Student: The target is a secreted protein/lipoprotein from Frankiaceae.

Target sequence: MRLASAGVLITAVLTLAAGCDSGDGSQPAPTPSAANASAQPPASVSPTPTSPADVARRDAVAAYLGMWKAYAQASHTSDWQAPYLSQYAAGDALQVITGNLYADHYNGLVARGEPVNNPRVTSVASEKEPKSVMIEDCGDDRNWLQYRTDGSLLNSTPGASHRIVAEVRLHTDGKWRVTKYGIDSAGTCQ

Starting minibinder: MEKPEIKKFRIRFERSNGEPVEFELPIPEDLLRMIAAAEDPERRAELMRLALIAAKNSFGGDPGLYEDAFENAGEIAEDVVRRYRESL

Every structure here is predicted, and each verdict on binding is computed from those structures rather than measured.

The first variant is E46A, in the binder's second helix, where the glutamate only grazes the target's Q95. How does it fare?

Tutor: It comes out behind the starting design in the prediction, so E46 stays. With alanine, the binder cannot be placed on the target with confidence. So slight a contact does not readily explain the loss.

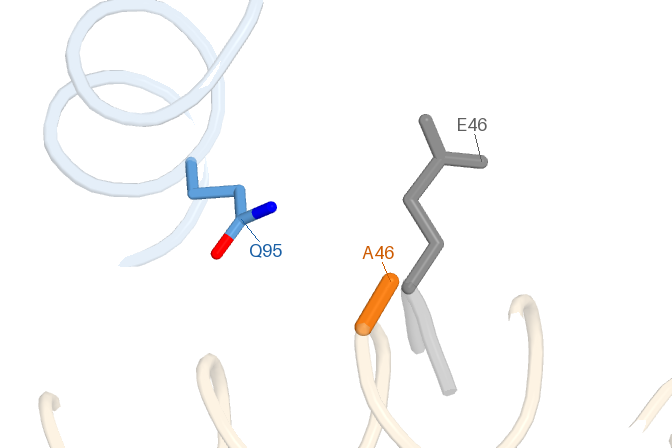
E46A beside target Q95, with the old side chain in gray, the new one in orange and the target's residues in blue. Only one of the repeated predictions is pictured each time, with dashes for its possible hydrogen bonds; the description keeps to bonds found in a majority of the models.

Student: In the same helix, L50 rests against the target's W80, T98 and G99. What does L50I do?

Tutor: The modelled interaction gets much stronger, making this the best design so far. I50 sits against target T98, and binder F70 gains a contact with target D92. Isoleucine is just as hydrophobic but branches closer to the backbone, a shape that may let the helix seat better.

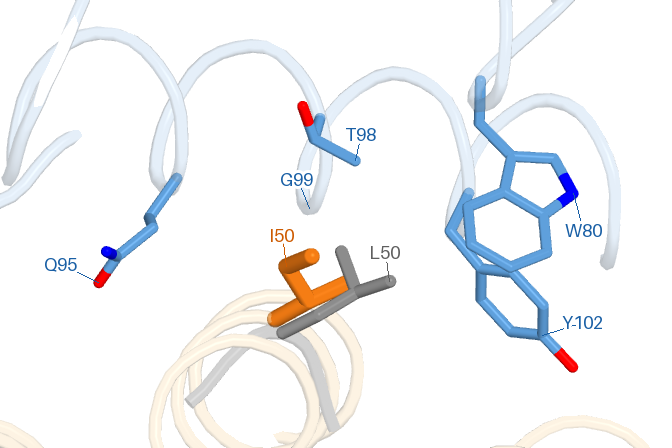
L50I with target W80, Q95, T98, G99 and Y102.

Student: With I50 carried forward, what about I6W? I6, in the binder's first strand, lies against target Y106.

Tutor: That is predicted to be very damaging. The tryptophan keeps the contact and hydrogen bonds to Y106, as does the backbone of binder P4, but binder S58 loses its hydrogen bond to target N107. The bulky ring probably disturbs the surrounding fit by more than the new bonds repay.

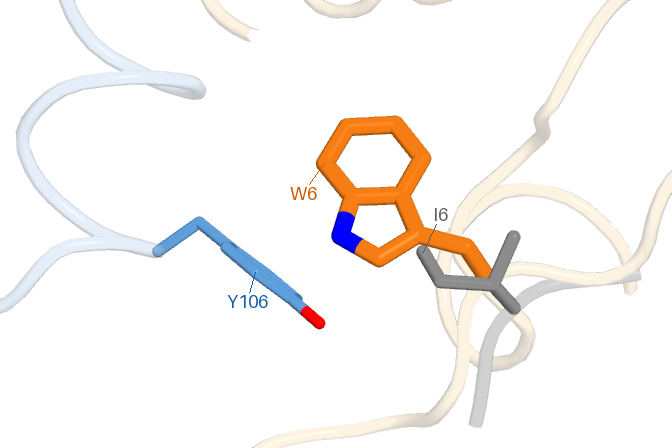
I6W next to target Y106.

Student: F59, in the binder's second helix, only brushes target Y106. What happens with F59V?

Tutor: The modelled interaction gets weaker. Valine makes no consistent target contact. Although binder I50 gains target Y102, binder L31, S58 and F70 lose their respective contacts with target W80, N107 and D92. Such scattered effects suggest that the phenylalanine helps hold the binder's own structure in place.

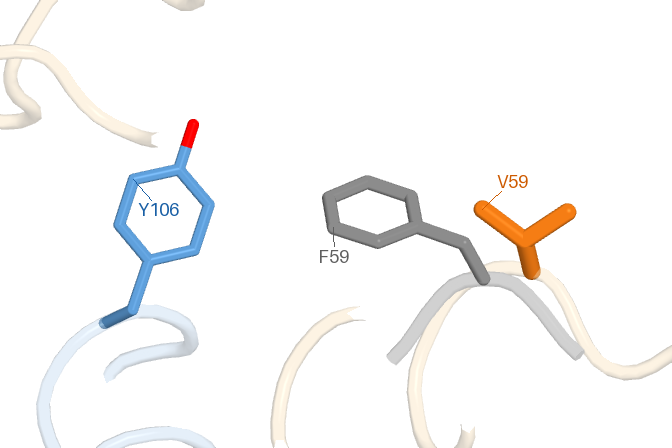
F59V near target Y106.

Student: K3, in the binder's opening loop, leans on target Y106. How does reversing its charge with K3E turn out?

Tutor: It falls far behind in the prediction. Glutamate has no lasting contact with the target, and binder F70 loses target D92. Lysine's long chain and positive charge can both suit an aromatic ring, so losing either might be responsible.

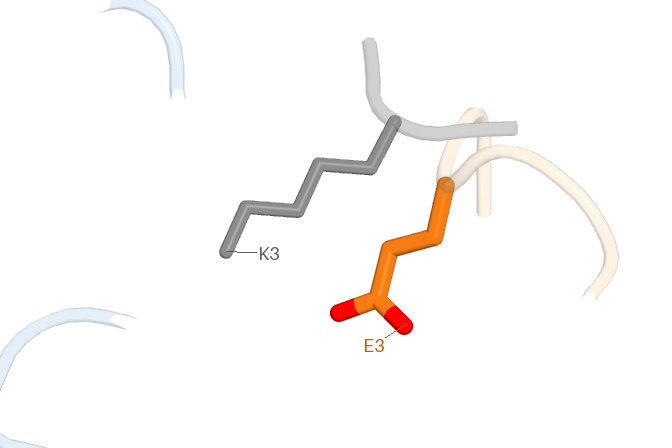
K3E, with the old binder laid onto the new pose and no target residue close enough to be drawn.

Student: And K3L, which puts a hydrophobic residue where the lysine meets Y106?

Tutor: This too is predicted to be highly damaging, and no reliable binding arrangement emerges. A greasy side chain alone seems insufficient, which points to lysine's charge, its reach or both.

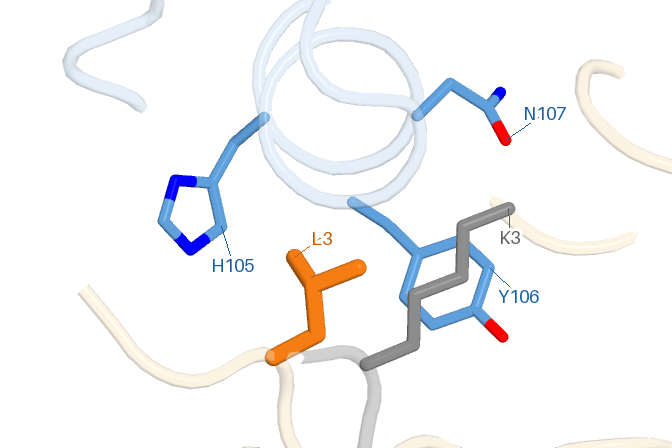
K3L with target H105, Y106 and N107.

Student: Back at binder I6, which contacts target Y106, what does I6Y give?

Tutor: A weaker modelled interaction than the best design so far. The new tyrosine only skims Y106. Binder I50 picks up target Y102, while binder L31 and F70 lose target W80 and D92. As with tryptophan, an aromatic ring appears to fit less well than compact isoleucine.

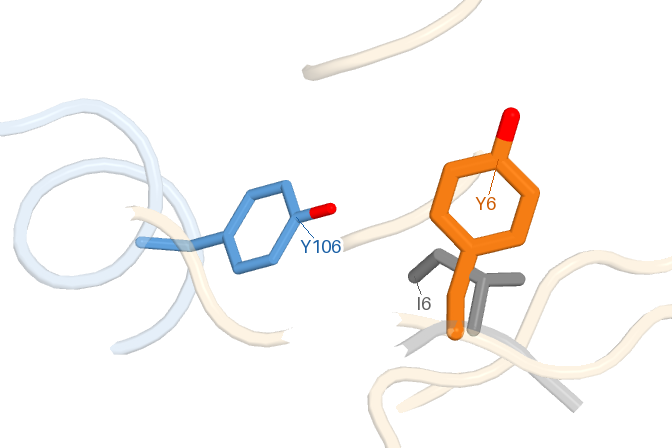
I6Y beside target Y106.

Student: I50S replaces the binder isoleucine lying against target T98 with a small polar residue. What is the result?

Tutor: The modelled interaction gets much weaker. Serine makes only glancing contact with target Q95, T98 and G99, and binder I53 loses its contact with Q95. Serine probably offers too little nonpolar bulk to cover this stretch of the target helix.

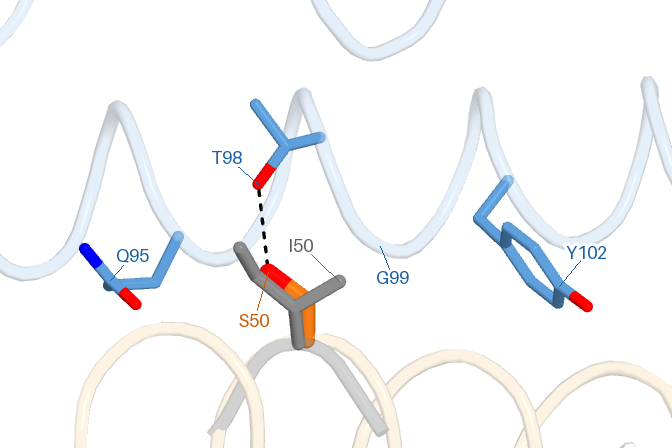
I50S with target Q95, T98, G99 and Y102.

Student: N57, in the binder's second helix, hydrogen bonds to target N100. How does N57K compare?

Tutor: It comes out ahead in the prediction and joins I50 in the best design so far. The lysine lies along target N100 and A103 and forms a salt bridge with D104. Its length likely lets it cover more surface while bringing a positive charge to the acidic side chain.

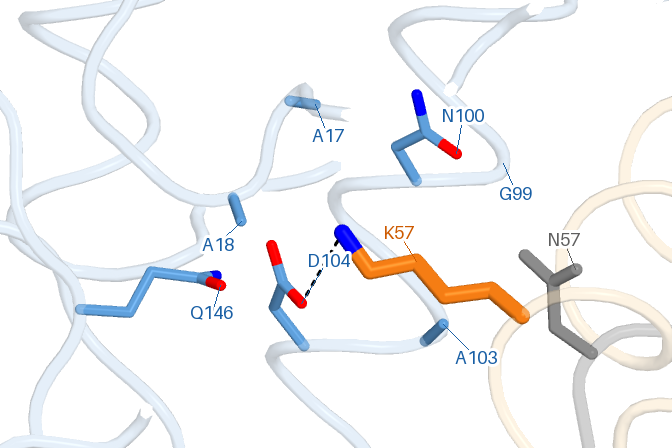
N57K with nearby target residues, including G99, N100, A103, D104 and Q146.

Student: In this design, binder K3 still rests on target Y106. What does K3E do now that K57 is present?

Tutor: It is predicted to be damaging again, though less severely. Glutamate keeps only a faint contact with Y106, and binder F70 once more loses target D92. The preference for lysine holds in both settings, consistent with a long, positive side chain suiting this spot.

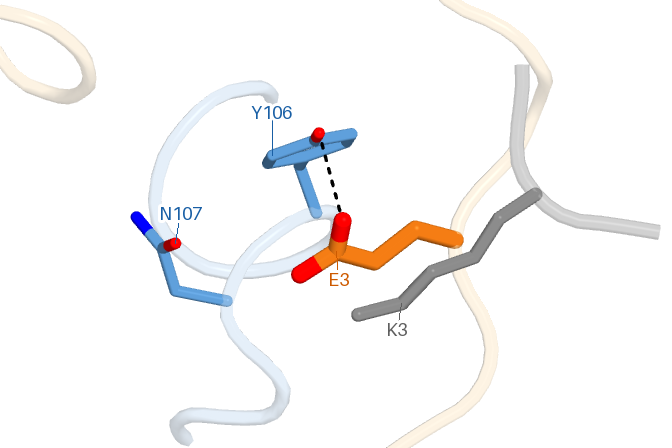
K3E with target Y106 and N107.

Student: P28, in the binder's second strand, touches target Y102 and Y106. What about P28L?

Tutor: That variant comes out behind in the prediction. Leucine touches the same tyrosines, so the contacts do not explain it. Proline's rigidity may help shape the backbone just before the first helix.

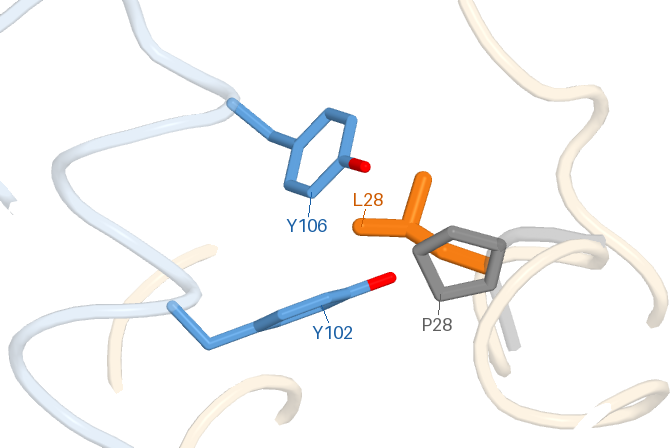
P28L with target Y102 and Y106.

Student: S58, in the binder's second helix, hydrogen bonds to target N107. What follows from S58M?

Tutor: The change is predicted to be advantageous, so the best design so far now carries I50, K57 and M58. Methionine nestles against target Y102, A103 and Y106, and the binder shifts. Its A54 gains target G99 and loses A103, while its P28 leaves Y106. A flexible nonpolar chain among the tyrosines seems to be worth more than serine's hydrogen bond.

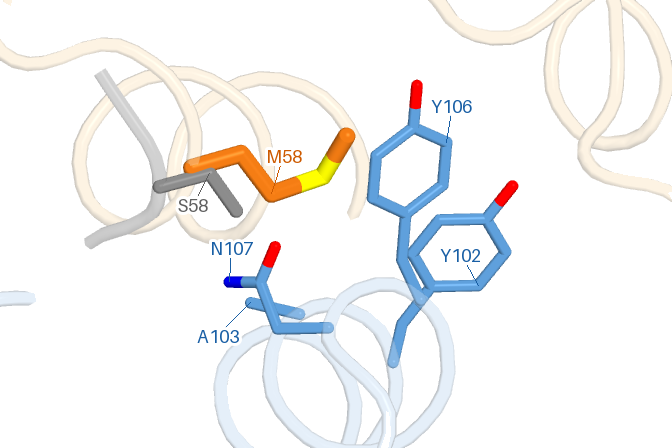
S58M with target Y102, A103, Y106 and N107.

Student: A54, in that same binder helix, now sits against target G99 and Y102. How does A54E fare?

Tutor: It lands far behind in the prediction, without a dependable placement on the target. Glycine has no side chain, so G99 lets the helices approach closely, probably leaving little room for a larger, charged residue.

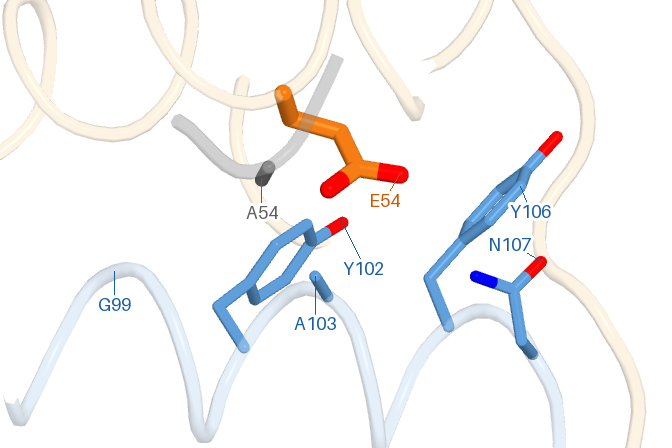
A54E with target G99, Y102, A103, Y106 and N107.

Student: Binder K57 contacts target N100 and A103 and pairs with D104. What does K57R do?

Tutor: It is predicted to be tolerated, with about the same result, and K57 stays. Arginine keeps those contacts and the salt bridge, suggesting that either long, positive side chain serves.

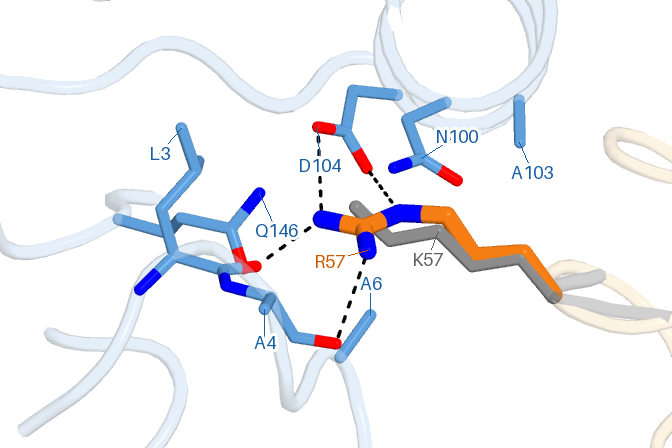
K57R, with the old binder laid onto the new pose, among target residues including N100, A103, D104 and Q146.

Student: Binder I50 now lies against target Q95 and T98. How about I50Q?

Tutor: The modelled interaction weakens sharply, and the binder's position becomes uncertain. Glutamine is much larger than serine but also polar, so size alone seems not to be enough. Taken with leucine, these variants suggest that both hydrophobicity and shape matter here.

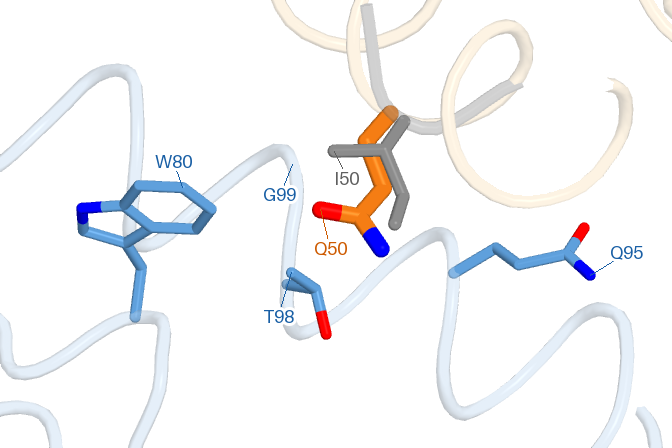
I50Q, with the variant laid onto the earlier design's pose, beside target W80, Q95, T98 and G99.

Student: What if binder K3, still against target Y106, takes the change K3R?

Tutor: The two come out about level in the prediction, and K3 is kept. Arginine stays against Y106 and adds a hydrogen bond to its backbone, without clear benefit. Since glutamate and leucine both fall behind, length combined with positive charge looks like the useful feature.

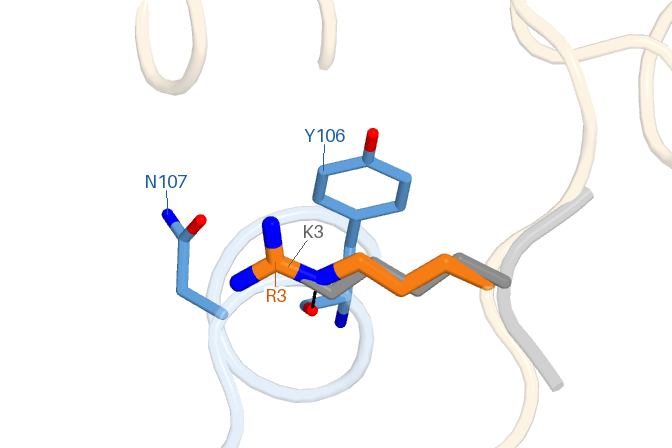
K3R with target Y106 and N107.

Student: A54N puts a neutral amide where the binder's alanine meets target G99 and Y102. What happens?

Tutor: It is predicted to be severely damaging. Asparagine hydrogen bonds to target N100, but the binder adopts a different pose. Charge is therefore unlikely to be the whole problem with A54E, as both replacements probably crowd a spot that suits alanine.

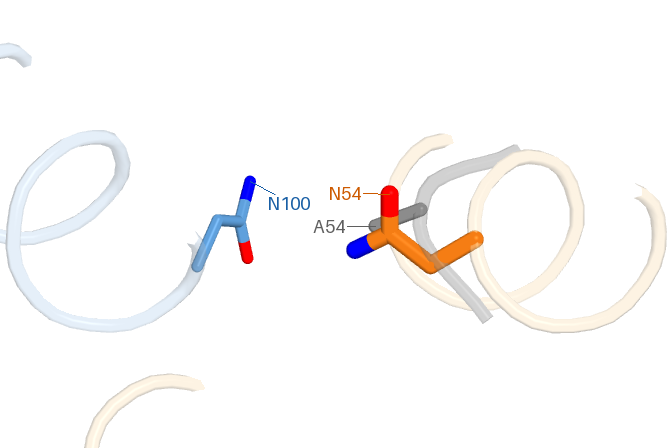
A54N near target N100, with the old binder laid onto the new pose.

Student: E67, in the binder's third helix, hydrogen bonds to the backbone of target L3. What is the effect of E67Q?

Tutor: The modelled interaction is essentially unchanged, so E67 remains. Glutamine only brushes the target's M1 and L3. The lost hydrogen bond apparently contributes little, perhaps because this end of the target is flexible.

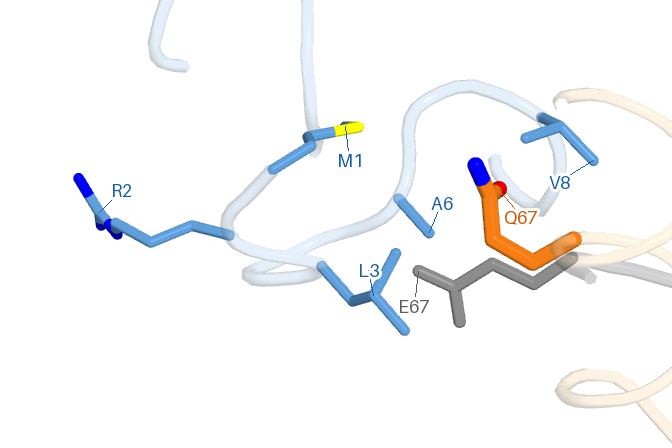
E67Q with target M1, R2, L3, A6 and V8.

Student: Which design is best overall?

Tutor: The one carrying L50I, N57K and S58M. It comes out far ahead of the starting design in the prediction, and its interface is modelled with confidence.

Final sequence: MEKPEIKKFRIRFERSNGEPVEFELPIPEDLLRMIAAAEDPERRAELMRIALIAAKKMFGGDPGLYEDAFENAGEIAEDVVRRYRESL

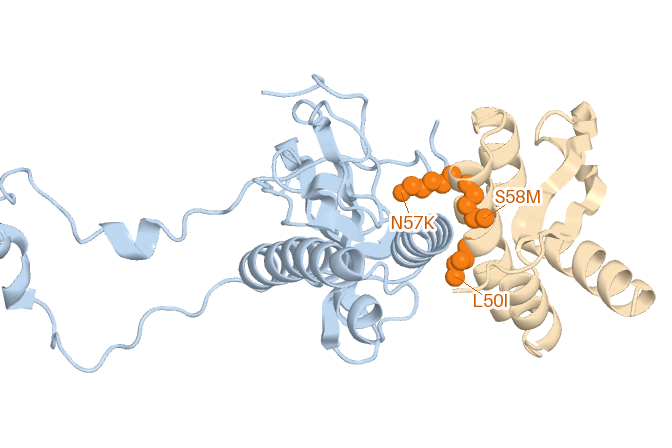
The whole final complex, with the target in pale blue, the binder in pale orange and the side chains that differ from the start as orange spheres.

Student: So what does this target want from a binder?

Tutor: The predictions favor a binder helix fitted closely along the target helix from Q95 to Y106. On the binder, that means a branched hydrophobic isoleucine at 50 against target Q95 and T98, and a small alanine at 54 opposite G99. It also means lysine or arginine at 57 to reach target D104, and methionine at 58 against Y102, A103 and Y106.

Around the target's two tyrosines, they favor a long, positive residue at binder position 3, isoleucine at 6 and proline at 28. Binder D30 hydrogen bonds to target Y102, and binder L31 and M34 cover target W80, though no variant tests these three.

The predictions argue against polar residues at binder position 50, larger polar ones at 54, aromatic rings at 6, and glutamate or leucine at 3. They also favor keeping E46 and F59, even though their contacts look slight when those variants are made. An added hydrogen bond is no guarantee of a stronger modelled interaction, and close fit with well-placed positive charge appears to count for more.